Fitting a minibinder to an LXG domain-containing protein

The site on this LXG domain-containing protein posed a problem of mixed chemistry. Its helices presented hydrophobic side chains, which favor burial, alongside amides and many carboxylates, which give up water at a cost unless they find a polar partner. A 77-residue helical minibinder had to accommodate both.

Target sequence: MKPNTGFYVQKINDIVKETEAIGEKMNPNYEAIRQAIDEDKLADLTPESLQATTAIFEEGTAKYQAMLTEISQLRPPAKVLGIHKKFEKAYENYVAGCEEMIASIQKTVDVPAFDAAEAKQDAATDVISFAIQRMTNLLLGR

Starting binder: SEEDEKEVEEVEKKVKEAKKELNEVVDEEISKLDINSEKGLLKYIELLLIRLFVSYQLSLALMEHKKRVRERERARQ

Modelled complex:
Amino acid sequence: MKPNTGFYVQKINDIVKETEAIGEKMNPNYEAIRQAIDEDKLADLTPESLQATTAIFEEGTAKYQAMLTEISQLRPPAKVLGIHKKFEKAYENYVAGCEEMIASIQKTVDVPAFDAAEAKQDAATDVISFAIQRMTNLLLGR
Amino acid sequence: SEEDEKEVEEVEKKVKEAKKELNEVVDEEISKLDINSEKGLLKYIELLLIRLFVSYQLSLALMEHKKRVRERERARQ
């Protein structure tokens, strides 16, 4: 086993843990909008509340961009190079979904755009899950 | 509903507790390893991968639970 495999796995662990922490901070604001959409209570979302949510989402998205940069700079072990690229692309797609979600809540909520952004994030999350599972299997020799 | 919100809160708490326990167990096992040996380094990598996989699966389960609750609420309208 090469020593740099341990470094790679530790960095991926750290990136995934930070990704989840960023999402936890953003989640209450996301859930407030999701609930307003689902319950037909969009009028309860004031322009001031949307501006506050935008600030929180922009901060989280900037942190996701930093994580994406770290992913792009990692040197994966040769046997996971392909799945690392898939992980990186899915992460990039997740960030794009975050940017689209921010765009969907300016002044008012553009519900079709919000839903499309969420769907992009969900699809990216599915690919990330697949990539983590595949990476684990390859590195353990399965 | 208030019941649905409490249901989600309880699952979220359980997921956080499971992640904490996972991290504690993995950290303790890692502290026992001689990473200068080949066996120790291989076990270190294995523990990191187990932590990564299990922690992420817990996060996905929580996300899927939240989606099911929202879909159930909309079906009740």

All structures and outcomes described here were computed, and none was measured. The binder met the target mainly through its second helix, where every swap fell. Each step was compared with the incumbent, the best design up to that point, and its swaps were carried forward only if it came out ahead.

The first step, Arg70Phe, gave a predicted loss. Binder Arg70, toward the end of the helix, had formed a salt bridge with target Glu31 and rested against target Arg34. The variant could not be placed reliably, so its contacts were unknown, but a phenyl ring has no charge to offer a carboxylate.

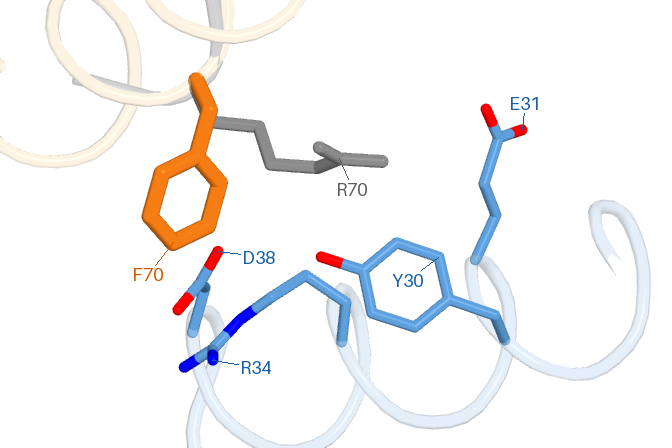
Arg70Phe is overlaid on the earlier pose, with the old side chain gray, the new one orange, and target Tyr30, Glu31, Arg34 and Asp38 blue. Here and below, any dashes link polar atoms that lie close in one sampled model; the description keeps to bonds found in a majority of the models.

With Lys66Glu, the modelled interaction got weaker. Binder Lys66, a turn before position 70, had also paired with target Glu31. No trustworthy pose emerged for the variant, though turning that attraction into repulsion between acids was a likely cause.

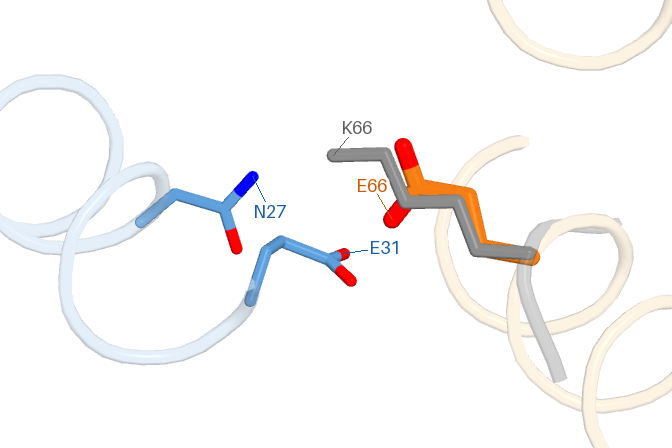
Lys66Glu is shown with target Asn27 and Glu31.

Arg74Lys left the prediction about level, and the incumbent stayed. Binder Arg74 had formed a salt bridge with target Asp38 while lying near the like charge of target Arg34. Lysine only grazed Asp38 but also avoided Arg34, so lost attraction and relieved repulsion may have cancelled.

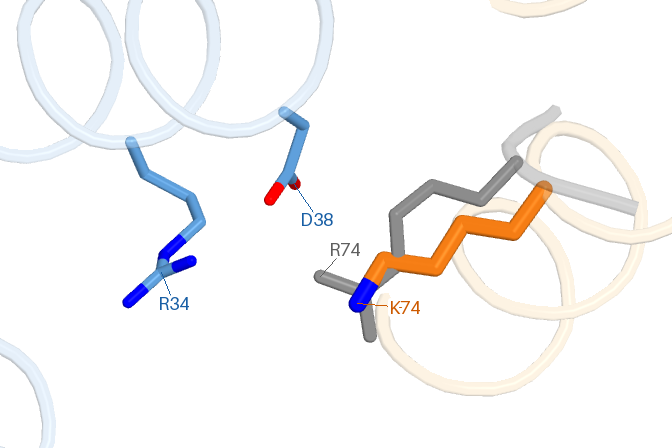
Arg74Lys appears beside target Arg34 and Asp38.

Leu41Tyr + Leu52Arg came out ahead in the prediction and became the incumbent. Early in the helix, binder Leu41 had scarcely reached target Met1, whereas the larger tyrosine lay against Met1 and Gly6. At mid-helix, binder Leu52 had nestled among target Ile12, Asn13, Val16 and Ile132. Arginine left the isoleucines, ran alongside Asn13, Val16 and Lys17, and hydrogen-bonded to Asn13. Target Glu20 also gained a hydrogen bond from binder Ser55 and lost its salt bridge with binder Lys19. Fuller packing or better polar pairing could have contributed, but neither swap could be credited alone.

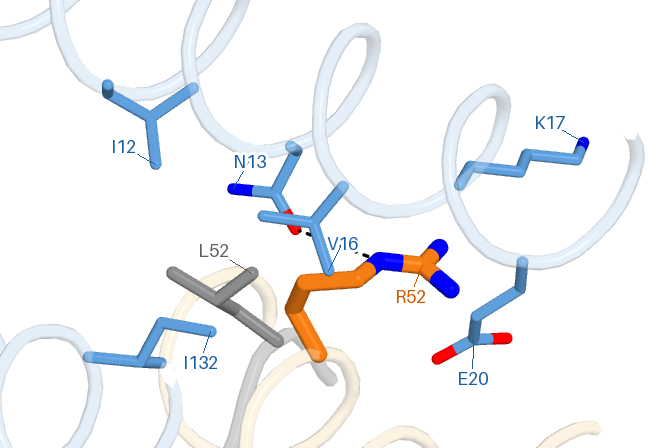
Leu52Arg is shown among target Ile12, Asn13, Val16, Lys17, Glu20 and Ile132.

Glu46Asp brought a large predicted loss. In the incumbent, binder Glu46 leaned on target Leu140 and formed a salt bridge with target Arg142. Aspartate keeps the charge but is one methylene shorter, so reach probably mattered, although the variant gave no dependable pose in which to check this.

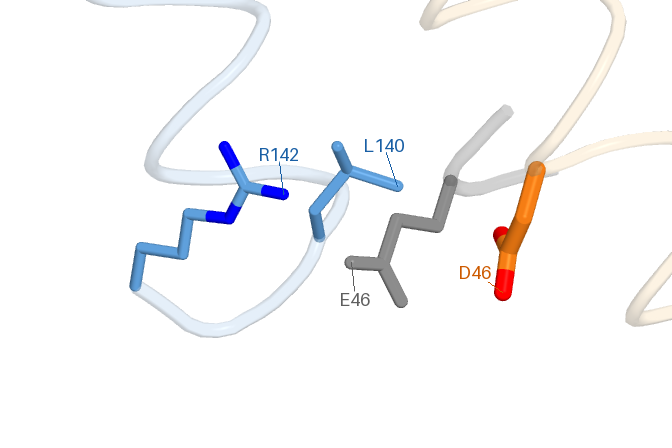
Glu46Asp is drawn with target Leu140 and Arg142.

Leu48His was expected to hurt binding. Binder Leu48 had sat against target Val9, while histidine made only glancing contact with Val9 and Asn13. A flat, polar ring seemingly suited valine less well than a branched hydrocarbon did, and a new hydrogen bond from binder Tyr41 to the backbone of target Gly6 did not make up the difference.

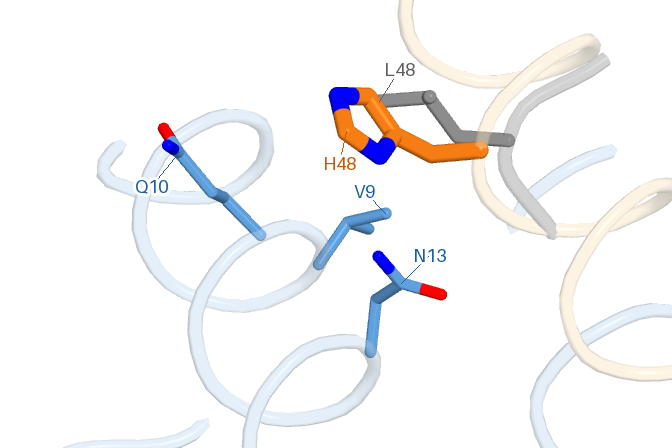
Leu48His appears with target Val9, Gln10 and Asn13.

Phe53Gln made the modelled interaction stronger and was kept. The binder's phenylalanine had touched target Ile132 and Gln133, whereas glutamine lay against Gln133 and Thr136, polar neighbors that plausibly suited an amide. Elsewhere, binder Lys19 regained target Glu20 and binder Leu60 met target Thr125, while binder Tyr56 and Gln57 lost hydrogen bonds. Some of the effect may therefore have been indirect.

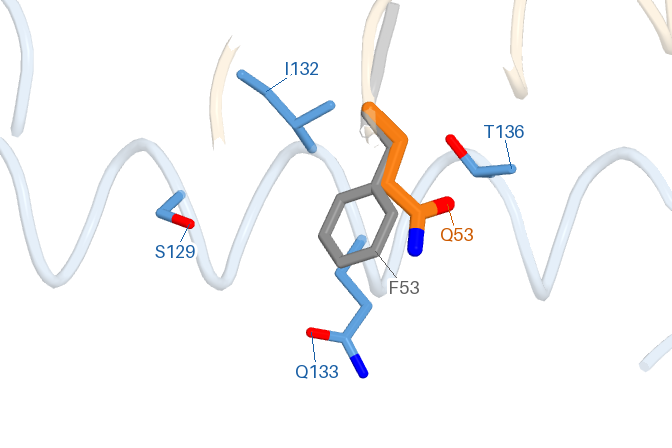
Phe53Gln is shown with target Ser129, Ile132, Gln133 and Thr136.

Glu46Asp, repeated on this new incumbent, came out far behind in the prediction. The binder's glutamate had still engaged target Leu140 and Arg142, and again the aspartate variant could not be positioned with confidence. The repeat suggested that charge could not substitute for length here.

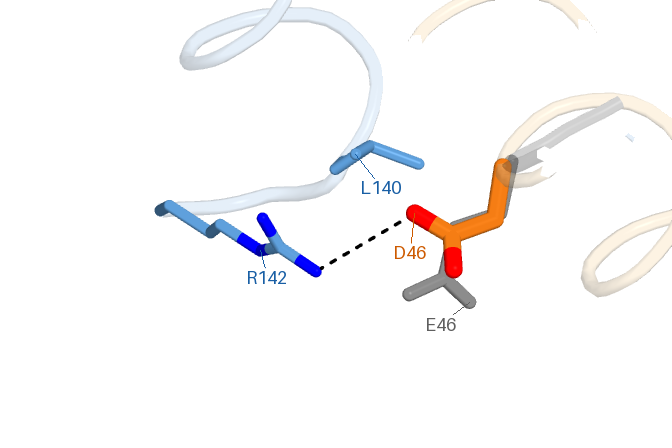
Glu46Asp appears beside target Leu140 and Arg142.

Leu48Met + Tyr56Pro made the modelled interaction much weaker. Binder Met48 kept leucine's contact with target Val9 and added Asn13. Binder Tyr56 had spread across target Val16, Glu20, Ile128, Ser129 and Ile132, but proline retained only Glu20. The binder shifted, and its Leu49 came away from target Leu139 and Leu140. Proline was the likelier culprit, since it removes a broad ring and interrupts a helix's backbone hydrogen bonds, but the step did not isolate it.

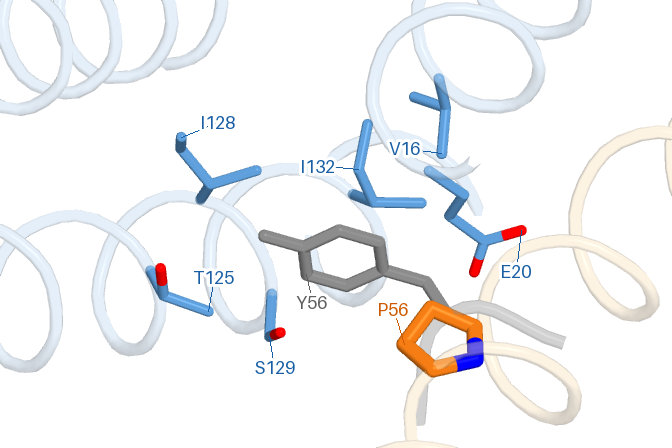
Tyr56Pro is drawn among target Val16, Glu20, Thr125, Ile128, Ser129 and Ile132.

For Arg74Glu, the predicted loss was large. The binder's salt bridge to target Asp38 gave way to an acid facing an acid, and binder Ser59 lost its hydrogen bond to target Glu20. Since lysine had been tolerated, the sign of the charge appeared to matter more than the group carrying it.

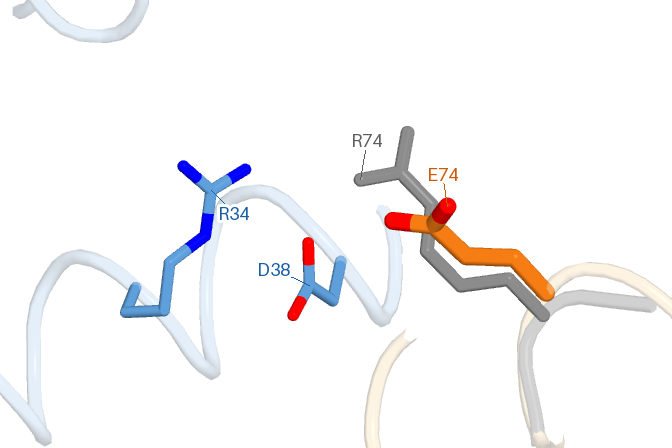
Arg74Glu is shown with target Arg34 and Asp38.

Arg74Tyr fell behind in the prediction. Where the binder's arginine had paired with target Asp38, tyrosine found no lasting contact. The swaps at this position fitted a simple electrostatic reading, in which removing the attraction was costly and replacing it with repulsion was costlier still.

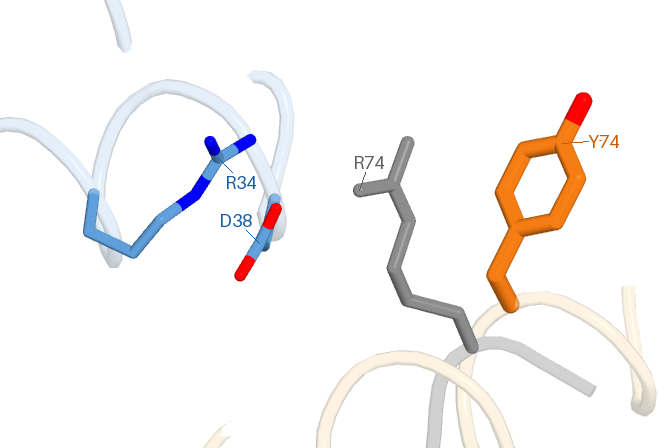
Arg74Tyr is drawn beside target Arg34 and Asp38.

The next step, Arg52Gln, was expected to hurt. In the incumbent, binder Arg52 hydrogen-bonded to target Asn13 and by now also formed a salt bridge with Glu20. Glutamine settled against target Ile12, Val16 and Ile132 and bonded to the backbone of Asn13 instead, while binder Arg51 ended up near the like charge of target Lys17. Any of these altered polar contacts could have contributed.

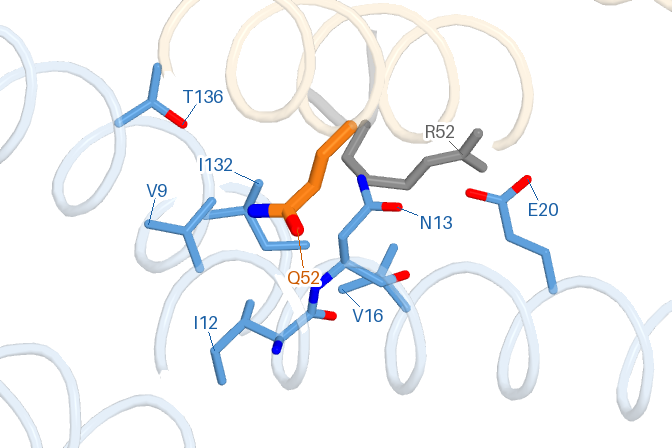
Arg52Gln appears among target residues including Ile12, Asn13, Val16, Glu20 and Ile132.

Glu64Lys produced a predicted gain and was carried forward. Binder Glu64 had lacked a consistent partner, whereas lysine formed a salt bridge with target Asp126. Binder Lys67 also gained one with target Glu118, although binder Leu60 lost touch with target Thr125. The reversal probably helped by matching this stretch of helix to the acidic surface opposite, showing why a position without contacts can still matter.

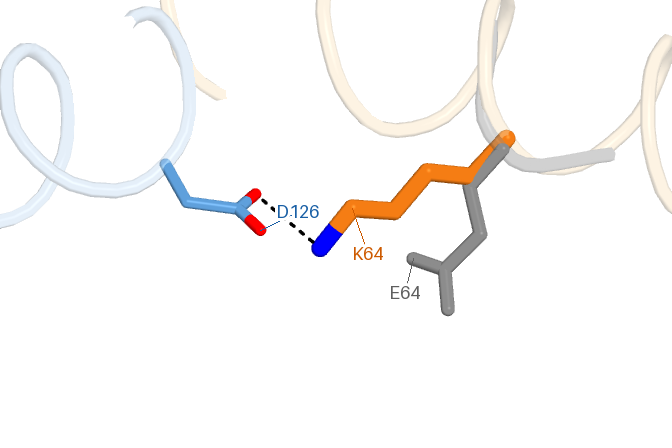
Glu64Lys is shown with target Asp126.

Arg74Lys, tried in this background, made no appreciable difference to the prediction and was not kept. Like the binder's arginine, lysine now lay against target Asp38 and formed the salt bridge, though it sat near the positive charge of target Arg34. Either basic side chain seemed adequate.

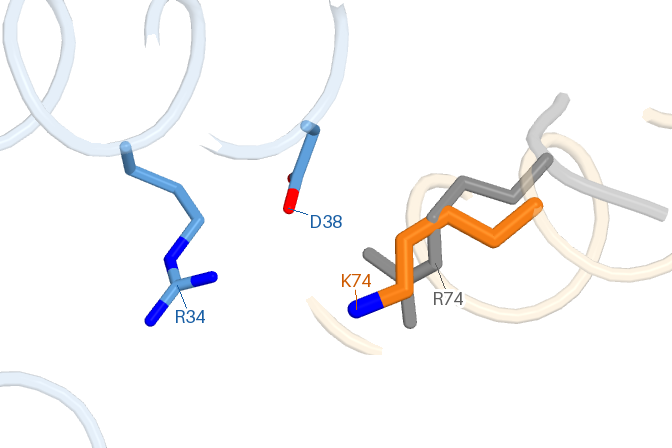
Arg74Lys is drawn with target Arg34 and Asp38.

Gln53Asn weakened the modelled interaction. Binder Gln53 touched target Ile132 and Gln133 in this incumbent. The shorter asparagine kept those neighbors and added Thr136, while binder Gln57 gained a hydrogen bond to target Ser129. The contacts did not explain the loss.

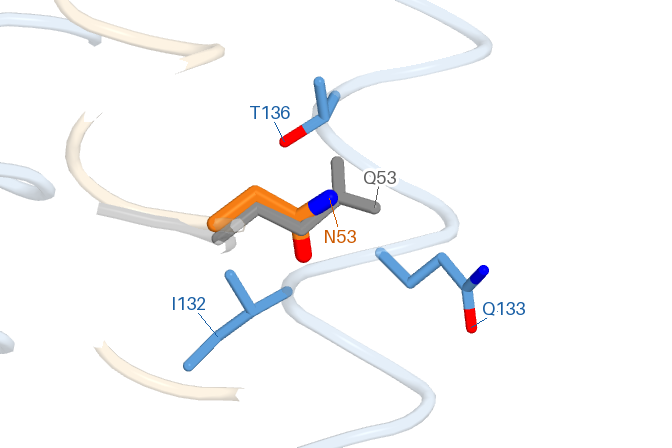
Gln53Asn appears with target Ile132, Gln133 and Thr136.

Arg52Ser was expected to help, and it joined the incumbent. Serine preserved the hydrogen bond to target Asn13 and the contact with Val16, while giving up the Glu20 salt bridge and the contact with Lys17. Binder Ile45 and Leu48 picked up target Gly6 and Gln10, respectively. The salt bridge was thus apparently dispensable, and its loss alone was unlikely to explain glutamine's result. A small hydroxyl may have satisfied Asn13 without confining a long, positive side chain beside a lysine.

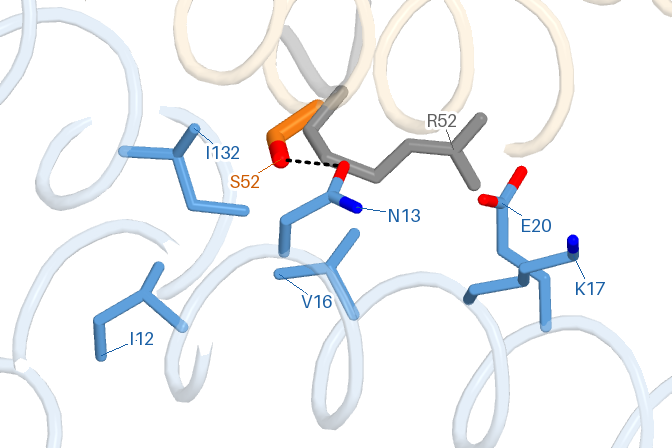
Arg52Ser is shown among target Ile12, Asn13, Val16, Lys17, Glu20 and Ile132.

Lys64Leu + Arg70Val trailed far behind in the prediction. Binder Leu64 found nothing stable in place of the salt bridge to target Asp126. Binder Val70 lost arginine's contacts with target Glu31 and Arg34 and merely brushed Asp38. Both swaps put hydrocarbon where a positive charge had met an acid, which probably explained the drop, though their shares could not be separated.

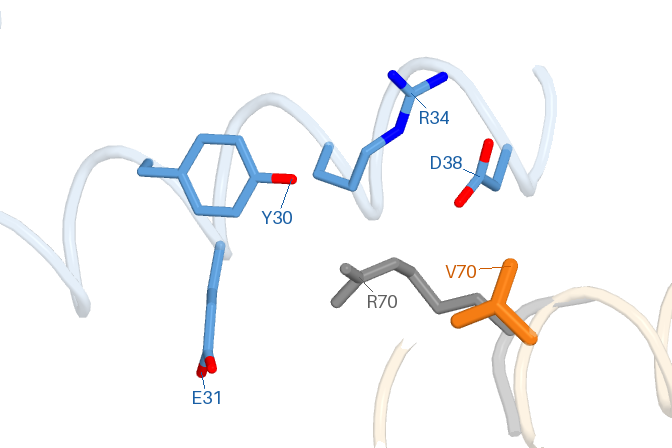
Arg70Val is drawn with target Tyr30, Glu31, Arg34 and Asp38.

Ser52Leu + Gln53Asn registered a predicted loss. Binder Leu52 returned to target Ile12, Asn13, Val16 and Ile132 but could not supply serine's hydrogen bond. Binder Asn53 traded target Gln133 for Ile132 and hydrogen-bonded to Thr136, while binder Lys19 lost a salt bridge with target Glu24. Because asparagine had already fallen behind on its own, this step could not establish that leucine was harmful.

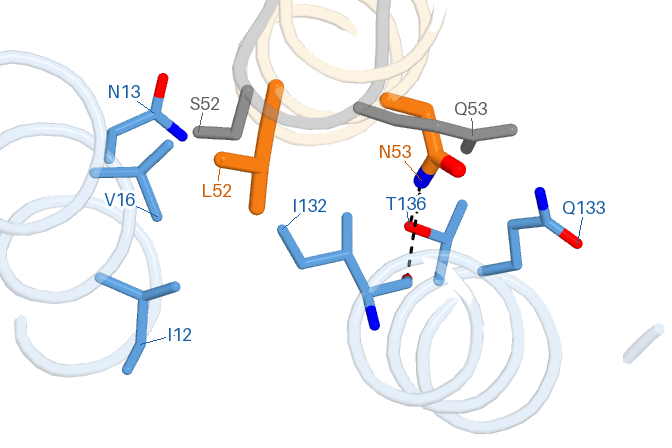
Ser52Leu + Gln53Asn is shown with target Ile12, Asn13, Val16, Ile132, Gln133 and Thr136.

With Gln53Arg, the modelled interaction was essentially unchanged, so glutamine stayed. The binder's arginine kept the contact with target Gln133 but not that with Thr136. As glutamine had outranked both phenylalanine and asparagine, the position seemed to prefer a fairly long, flexible polar side chain, whether neutral or positive.

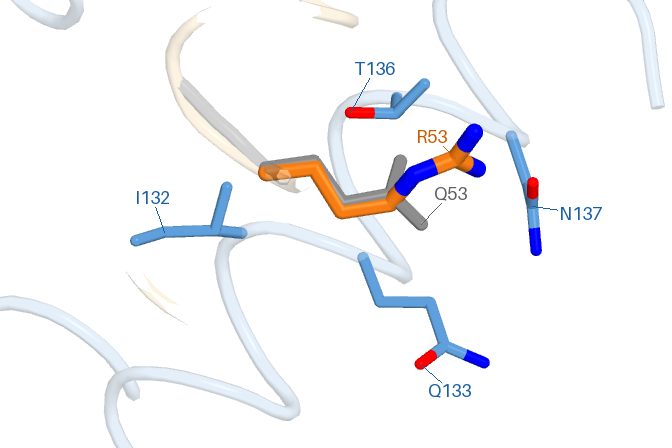
Gln53Arg appears with target Ile132, Gln133, Thr136 and Asn137.

The best design overall carried Leu41Tyr + Leu52Ser + Phe53Gln + Glu64Lys relative to the start. It came out far ahead of the starting binder in the prediction, and its interface was modelled with confidence.

Final binder: SEEDEKEVEEVEKKVKEAKKELNEVVDEEISKLDINSEKGYLKYIELLLIRSQVSYQLSLALMKHKKRVRERERARQ

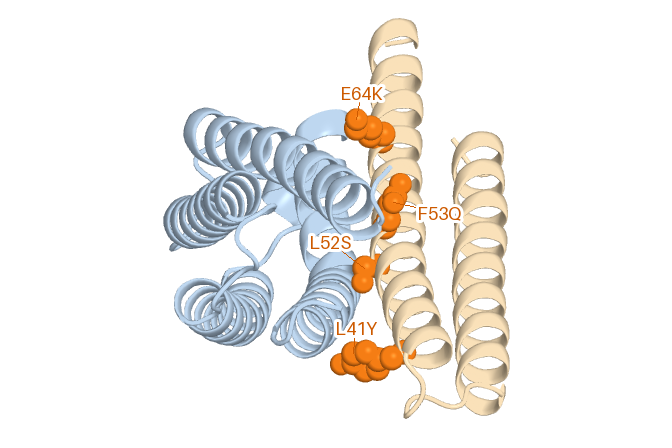
The whole final complex is shown with the target pale blue, the binder pale orange, and the side chains that differ from the start as orange spheres.

Against this target, the predictions favored a helix whose chemistry changed along its length. Early in the helix, binder Leu42, Ile45, Leu48 and Leu49 covered the hydrophobic surface around target Met1, Val9, Leu139 and Leu140, accompanied by binder Tyr41, whose own contribution was never isolated. Binder position 46 called for glutamate, apparently for its reach to target Arg142. In the middle, the preferred binder residues were a small hydrogen-bonding serine at 52 facing target Asn13, a longer polar side chain at 53, and the broad ring of Tyr56 against target Val16, Ile128 and Ile132. Binder Lys19, Ser55 and Ser59, none of them varied, partnered target Glu20.

Toward the end of the helix, the predictions favored positive charge on the binder: Lys64 for target Asp126, Lys66 and Arg70 for target Glu31, and arginine or lysine at 74 for target Asp38, with the unvaried Lys67 meeting target Glu118 and Asp122. They argued against acidic or uncharged replacements in this basic stretch, shortening Glu46 or Gln53, histidine at 48, glutamine at 52 and, less certainly, proline at 56.